The target is a bacterial 3-dehydroquinate dehydratase: MKILLLNGVNMNMLGRRDPALYGTLTLVELEEIVSERAALIGATVVAEQSNCEGKLVDILQQTDADAVVFNAGAYSHYSYALRDCIECIAVPVVEVHMTDIYKRKEFRHTDVLADVCRARFYGNGINSYIEAVDFAVREWGKNE

The starting binder is a nanobody of 112 residues: EVQLVESGGGLVQAGGSLRLSCVASGIDYKLFSMAWYRQPPGNERDWVATILRSGIKYADSVKGRFTVSRDNAKNTLYLQMNSLEPEDTATYYCWDYVSGIWGQGTLVTVSS

Predicted starting complex, target first:
């Protein structure tokens, strides 16, 4: 089973952001840990990151992965381009946020991707990614 | 099930040393991606150090004084703490990134 780990805007800045909110891992370190978990449960991870909304759309449309684990960053709050993309592709998408967006400012409480994604995990830092990978393998791994 | 058990905490005078251990059980994989955290009395849990396959990194407050090491044969993570200061007083926890499991903690008290 192949999982696309897709990280959106500003996720390349992990390790340089507020550690109280985002922890201390760099994006490469996060990708290493998530790949390690995936391998343990019979999946492989391909990782992509972009700050560009249009590139994220292109990646989602072109992927040959069996599932996507997607942290869109701030785009999750307002990008109807990403919402419509997720709705129209066949590949299931599991949404991730590292932070609890409902404990932050009001503009972050809107999540336009949530109802087109198959599940959402948030507020637990890297564990949100681990939960999303576990969910994807259980639901679409088809090995049992 | 995965369990992490810390040990080696205690009372030590400033300038002293302690070695903490975190023993993992109930796993069928090698522990590569782990961390040490600490919670000072009345404060939030702070990151201390992380060990990955790709390397080891430390919080600025402990660089040069603390060293993380691992014994894969014993499934044990170590934290060697040297030149201890009263500000190092905390409950120390180990964390496994892959399983998402915390240890129960071991108390370190550094007296002046």
């Amino acid at each position: 089973m192949k999982i696309l780990l897709l990280n959106g805007v500003n996720m390349n800045m992990l390790g340089r952001r507020d550690p109280a909110l985002y922890g201390t891992l760099t994006l490469v370190e996060l990708e290493e840990i998530v790949s390690e978990r995936a391998a343990l449960i019979g999946a492989t991870v391909v990782a992509e990151q972009s700050n560009c909304e249009g590139k994220l759309v292109d990646i989602l449309q072109q992927t040959d992965a069996d599932a996507v684990v997607f942290n869109a960053g701030a785009y999750s709050h307002y990008s109807y381009a990403l919402r419509d993309c997720i709705e129209c592709i066949a590949v299931p998408v599991v949404e991730v946020h590292m932070t609890d967006i409902y404990k932050r400012k009001e503009f972050r409480h809107t999540d336009v991707l949530a109802d087109v994604c198959r599940a959402r995990f948030y507020g637990n830092g890297i564990n949100s990614y681990i939960e999303a990978v576990d969910f994807a393998v259980r639901e679409w791994g088809k090995n049992e | 099930e995965v369990q992490l058990v810390e040990s080696g905490g205690g009372l030590v005078q400033a300038g002293g040393s302690l070695r903490l251990s975190c023993v993992a059980s109930g796993i069928d994989y090698k522990l590569f991606s782990m961390a040490w955290y600490r919670q000072p009395p009345g404060n939030e849990r702070d990151w201390v150090a992380t060990i990955l396959r790709s390397g080891i990194k430390y919080a600025d407050s402990v660089k040069g004084r603390f060293t993380v090491s691992r014994d894969n044969a014993k499934n044990t993570l170590y934290l060697q703490m040297n030149s201890l200061e009263p500000e190092d007083t905390a409950t120390y926890y180990c964390w496994d990134y892959v399983s998402g499991i915390w240890g129960q903690g071991t108390l370190v008290t550094v007296s002046s």

Both chains are numbered sequentially, without an antibody scheme. The site centres on a target helix bearing acidic Glu29, Glu32 and Glu36, hydrophobic Ile33 and Leu40, and basic Arg37, beside a loop containing Thr24 and Leu25. All three of the nanobody's binding loops (CDRs) reach this surface, and its framework Trp47 rests against target Thr24. All structures and effects on binding are computed, not measured. Each trial alters the best binder so far, called the parent.

The first trial changes serine 33 to aspartate in CDR1, leucine 52 to isoleucine in CDR2 and glycine 100 to serine in CDR3. Ser33 hydrogen-bonds to target Glu36, Leu52 lies against target Glu29 and Ile33, and Gly100 has no stable contact. We would expect binding to be far weaker than the parent's. The variant cannot be placed reliably; repulsion between Asp33 and target Glu36 is one possible cause.

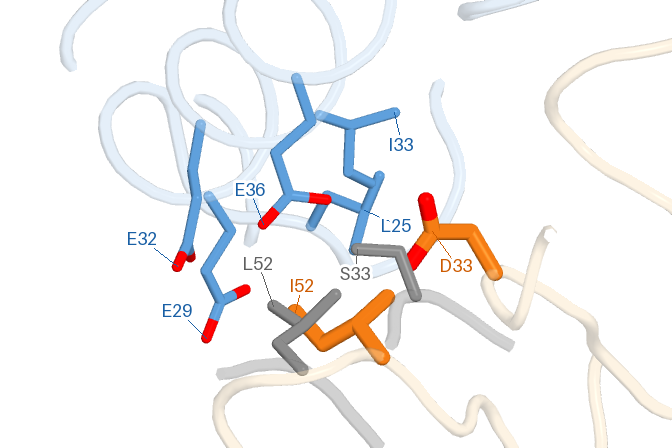
Leucine 52 to isoleucine and serine 33 to aspartate near target Glu29, Ile33 and Glu36, with old side chains gray, new ones orange and target residues blue. In every panel, a dashed line is a polar contact in that particular model; the text goes by what most predictions agree on, which may be fewer bonds.

The second trial changes phenylalanine 32 to tyrosine and serine 33 to asparagine in CDR1. Phe32 only grazes target Glu36, the partner of Ser33. Against the parent, the variant is predicted to bind much more weakly. No dependable pose emerges. Asparagine may fit poorly where serine bonds, although the tyrosine could also be responsible.

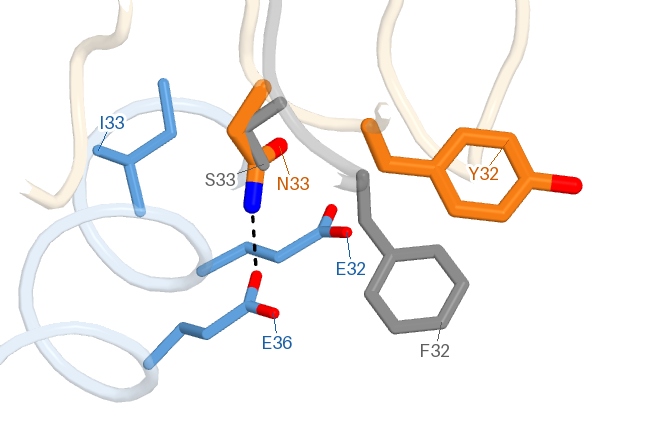
Serine 33 to asparagine and phenylalanine 32 to tyrosine near target Glu32, Ile33 and Glu36.

The third trial changes phenylalanine 32 to leucine and, in CDR2, arginine 53 to lysine. Phe32 brushes target Glu36, while Arg53 forms a salt bridge with it and bonds through its backbone to target Glu32. The takeaway is that predicted binding improves, and both changes are carried forward. Leu32 now packs against Glu36, and Lys53 keeps only the backbone bond. Closer packing may outweigh the lost salt bridge, but neither change is tested alone.

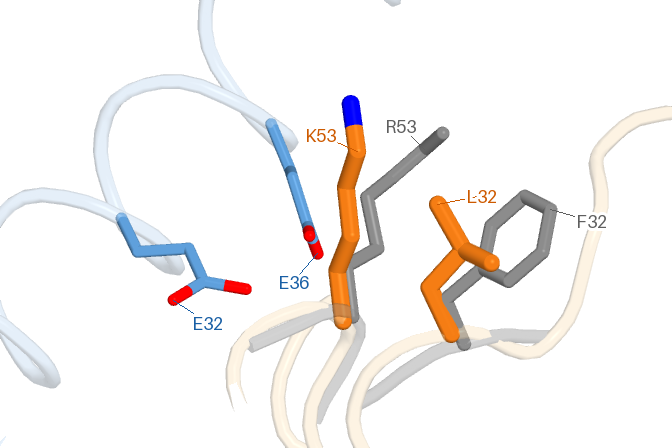
Arginine 53 to lysine and phenylalanine 32 to leucine beside target Glu32 and Glu36.

The fourth trial changes aspartate 28 to threonine and tyrosine 29 to leucine in CDR1, and serine 99 to arginine in CDR3. Only Tyr29 has a steady partner, target Leu40. The variant is likely to bind about as well as the parent, which is retained. Arg99 takes over the Leu40 contact, and binder Val98 gains contacts with target Glu36 and Arg37, while Leu32 loses its packing on Glu36. Gains and losses plausibly cancel.

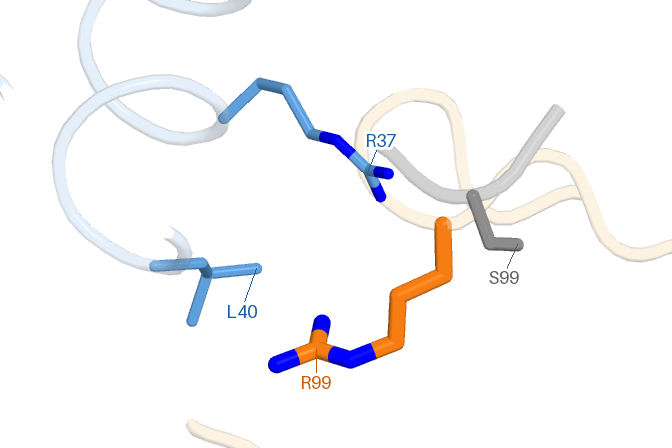
Serine 99 to arginine beside target Arg37 and Leu40.

The fifth trial changes serine 54 to methionine and lysine 57 to arginine in CDR2. Ser54 hydrogen-bonds to target Glu32 through both backbone and side chain. Lys57 bonds to the backbone of target Thr24 and packs against target Glu29, forming a salt bridge. We would expect weaker binding than the parent's. Arg57 preserves the lysine's contacts, whereas Met54 trades the side-chain bond for packing on target Val28, Glu29 and Glu32. The missing hydroxyl is thus the likelier cause.

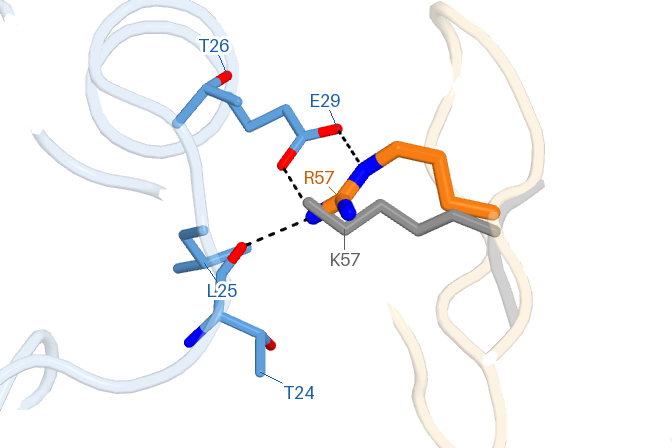
Lysine 57 to arginine near target Thr24 and Glu29.

The sixth trial changes tyrosine 29 to leucine, serine 99 to arginine and glycine 100 to proline. Tyr29 rests on target Leu40, Ser99 has no steady partner, and Gly100 skims target Asn127. Compared with the parent, the variant is predicted to bind more tightly, and replaces it. Leu29 loses Leu40, but binder Val98 now packs against target Glu36 and Leu40, and the backbones of Val98 and Arg99 bond to target Arg37. Proline adds no contact but may stiffen CDR3. The fourth trial supports this reading without isolating the proline, since it also altered position 28.

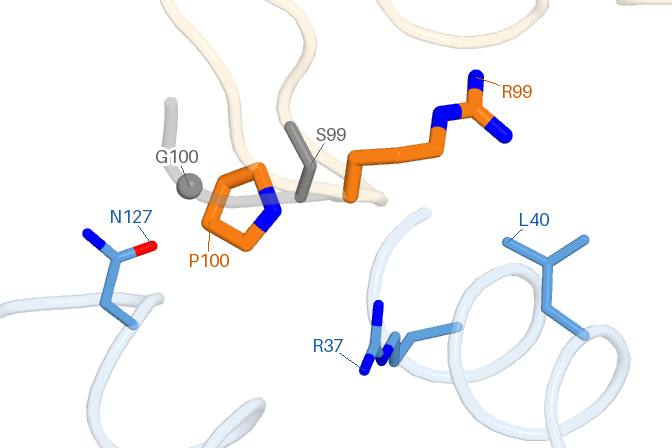
Serine 99 to arginine and glycine 100 to proline near target Arg37, Leu40 and Asn127.

The seventh trial changes leucine 29 to tyrosine and lysine 30 to glycine in CDR1, and isoleucine 56 to threonine in CDR2. None of the old residues touches the target steadily. Here computed binding improves, and the variant becomes the parent. Tyr29 regains target Leu40, and binder Leu32 joins it there. Fuller burial of this leucine may explain the gain, though Gly30 and Thr56 could act indirectly.

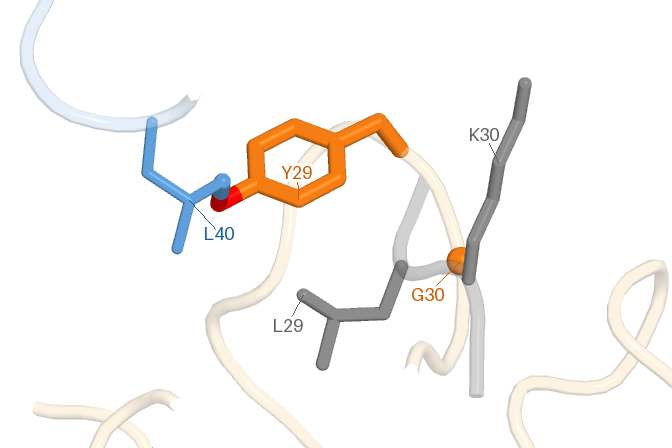
Leucine 29 to tyrosine and lysine 30 to glycine, with target Leu40.

The eighth trial changes serine 33 to tyrosine and, in CDR3, tyrosine 97 to arginine. Ser33 now touches target Ile33 and bonds to target Glu36 through backbone and side chain, while Tyr97 covers target Leu25 and Ile33. The variant is likely to bind far less avidly than the parent. Its placement is uncertain, but crowding at binder position 33 and a charge against the hydrophobic patch are both plausible penalties.

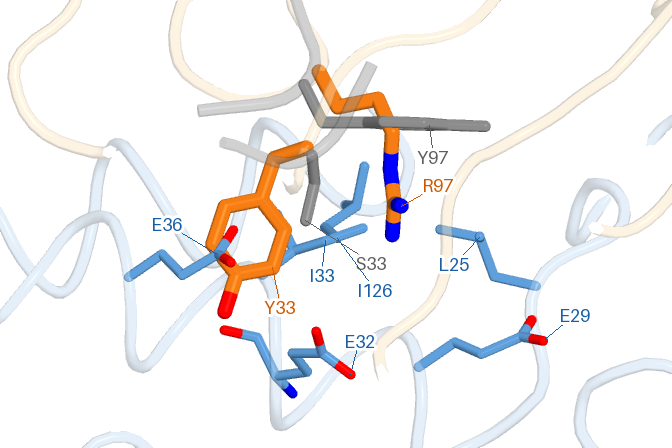
Serine 33 to tyrosine and tyrosine 97 to arginine, laid onto the parent's pose near target Leu25, Ile33 and Glu36.

The ninth trial changes leucine 32 to threonine and tyrosine 97 to leucine. Leu32 spans target Glu36 and Leu40, and Tyr97 spans target Leu25 and Ile33. Binding is expected to be weaker than the parent's. Thr32 keeps only Leu40, Leu97 keeps only Ile33, and binder Ser33 loses its packing. The smaller side chains seem unable to bridge their two partners.

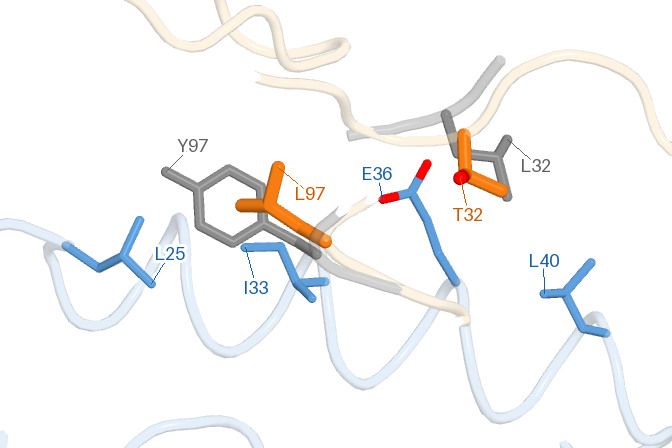
Tyrosine 97 to leucine and leucine 32 to threonine near target Leu25, Ile33, Glu36 and Leu40.

The tenth trial changes tyrosine 29 to phenylalanine, leucine 32 to alanine and tyrosine 97 to leucine. Together the old residues cover target Leu25, Ile33, Glu36 and Leu40. Set against the parent, the variant is modelled as binding much more weakly. Phe29 and Ala32 leave Leu40, Ala32 scarcely reaches Glu36, and Leu97 again misses Leu25. Binder Ser33 loses its packing and backbone bond. Since the ninth trial shares Leu97, the steeper decline probably arises in CDR1.

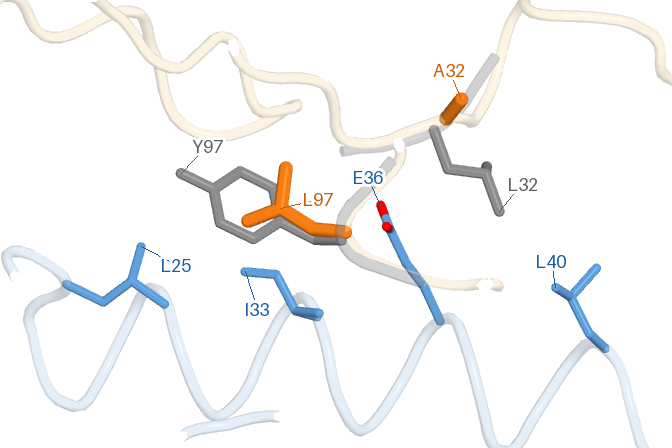
Tyrosine 97 to leucine and leucine 32 to alanine near target Leu25, Ile33, Glu36 and Leu40.

The eleventh trial changes leucine 52 to glutamine and lysine 57 to isoleucine. Leu52 sits on target Glu29 and Ile33, and Lys57 links target Thr24 and Glu29. The upshot is that predicted binding deteriorates sharply. Gln52 bonds to the backbone of Glu29 and touches target Glu32 but leaves Ile33, while Ile57 keeps only packing on Glu29. The new contacts apparently cannot repay the lost hydrophobic contact, salt bridge and loop bond.

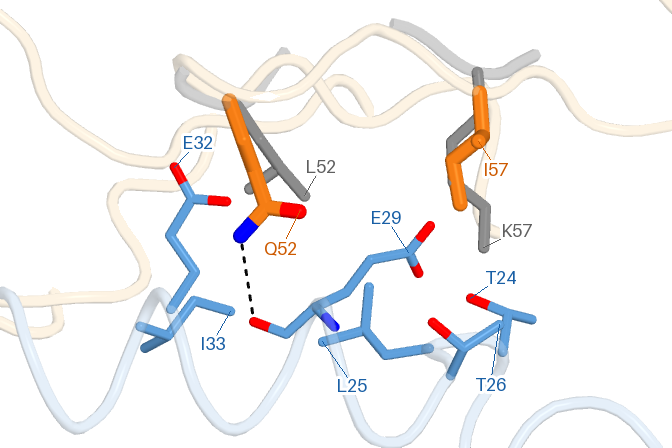
Leucine 52 to glutamine and lysine 57 to isoleucine near target Thr24, Glu29, Glu32 and Ile33.

The twelfth trial changes tyrosine 29 to leucine and serine 33 to lysine. Tyr29 contacts target Leu40, and Ser33 target Ile33 and Glu36. The variant is likely to bind much less avidly than the parent. Lys33 forms a salt bridge with Glu36, yet binder Leu29 and Leu32 lose their packing and Leu52 leaves Ile33, despite some new contacts elsewhere. The long lysine probably displaces its neighbours, so a complementary charge need not help.

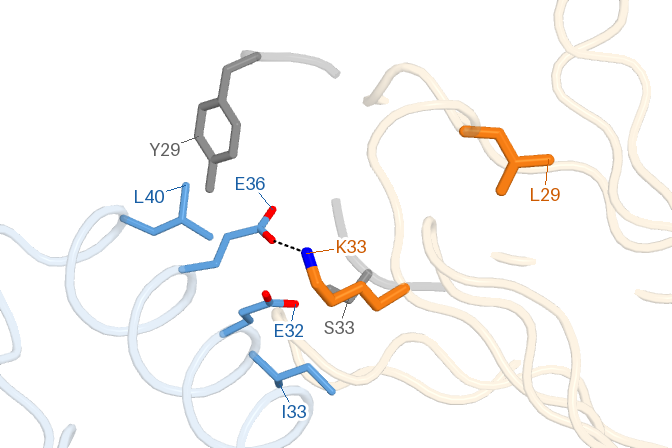
Serine 33 to lysine and tyrosine 29 to leucine near target Ile33, Glu36 and Leu40.

The thirteenth trial changes lysine 57 to tryptophan and, in CDR3, valine 98 to aspartate. Lys57 holds target Thr24 and Glu29, while Val98 nestles among target Glu36, Arg37 and Leu40. We would expect far weaker binding than the parent's. No reliable complex is obtained. Tryptophan cannot form the salt bridge, and aspartate would bring negative charge near Glu36; either could be responsible.

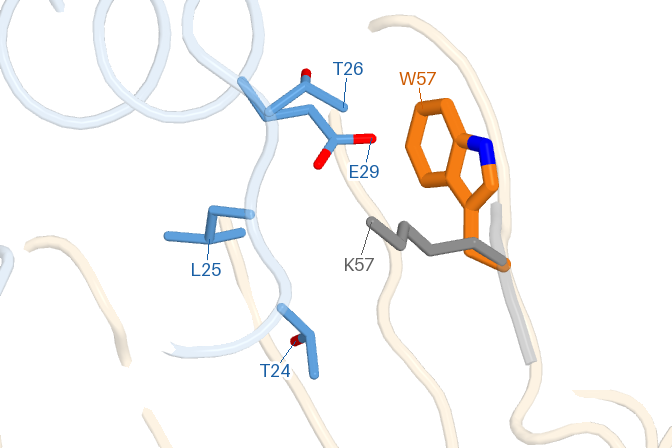
Lysine 57 to tryptophan, laid onto the parent's pose near target Thr24 and Glu29.

The fourteenth trial changes tyrosine 29 to arginine and proline 100 to aspartate. Tyr29 lies on target Leu40, and Pro100 grazes target Asn127 and Ile130. Relative to the parent, the variant is predicted to bind more weakly. Arg29 keeps Leu40, now joined by binder Arg99, and bonds to the backbone of target Ala39, while Asp100 bonds to Asn127. These contacts do not explain the decline; lost loop rigidity might.

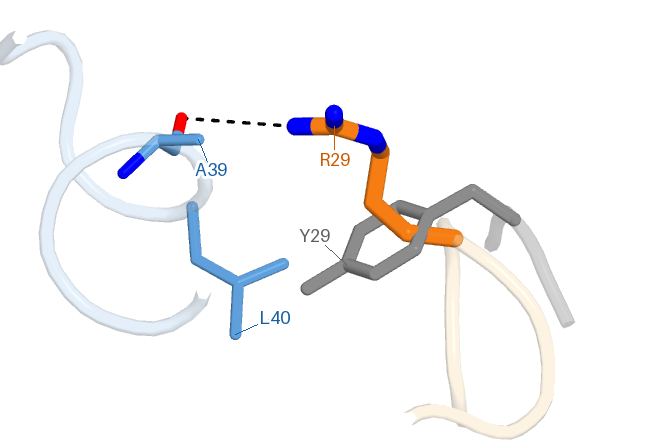
Tyrosine 29 to arginine beside target Ala39 and Leu40.

The fifteenth trial changes leucine 32 to phenylalanine, arginine 99 to asparagine and proline 100 to glycine. Leu32 contacts target Glu36 and Leu40, whereas Arg99 and Pro100 touch the target only lightly in this parent. The result is that computed binding deteriorates. Asn99 bonds to target Arg37, but Phe32 misses Leu40 and binder Ser33 loses its backbone bond. A poorer CDR1 fit and a looser CDR3 may both contribute.

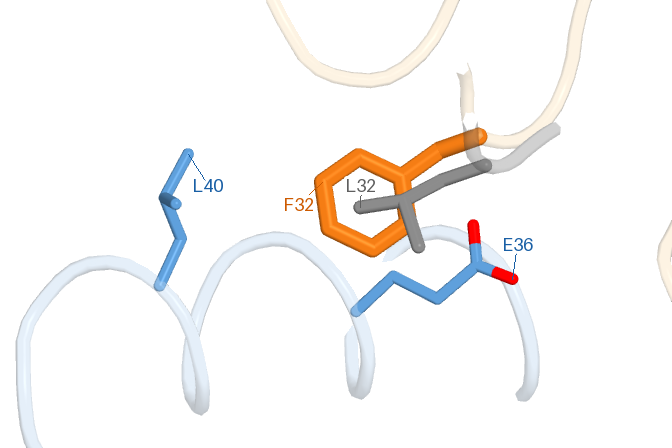
Leucine 32 to phenylalanine beside target Glu36 and Leu40.

The best design comes from the seventh trial and is predicted to bind far better than the start. Its new residues are Gly30, Leu32, Lys53, Thr56, Arg99 and Pro100: EVQLVESGGGLVQAGGSLRLSCVASGIDYGLLSMAWYRQPPGNERDWVATILKSGTKYADSVKGRFTVSRDNAKNTLYLQMNSLEPEDTATYYCWDYVRPIWGQGTLVTVSS

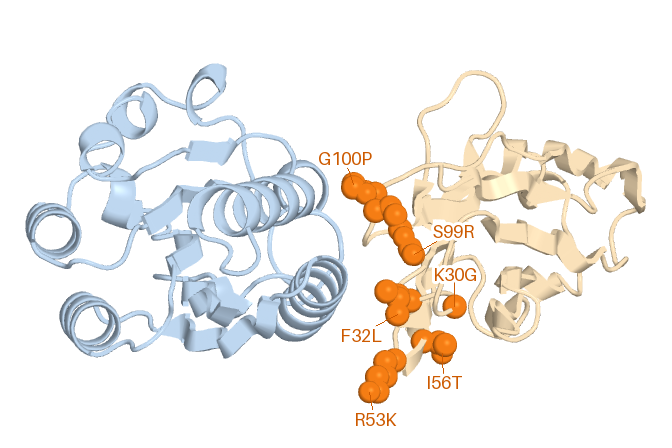
The final complex, with the target pale blue, the binder pale orange and side chains that differ from the start as orange spheres.

The predictions favor a binder that covers the site's hydrophobic residues while placing polar groups precisely against its glutamates. Binder Tyr29, Leu32 and Val98 gather around target Leu40, aliphatic Leu52 meets target Ile33, and the large ring of Tyr97 reaches from there to target Leu25. The small hydroxyl side chains of binder Ser33 and Ser54 suit target Glu36 and Glu32, and a long cation at binder position 57 links target Glu29 to the neighbouring loop. Proline at binder position 100 may help through shape. Because changes came in groups, these assignments are inferences. On the binder, the predictions argue against anything larger than serine at 33, smaller side chains at 32 and 97, polar or charged replacements at 52 and 98, and loss of the positive charge at 57.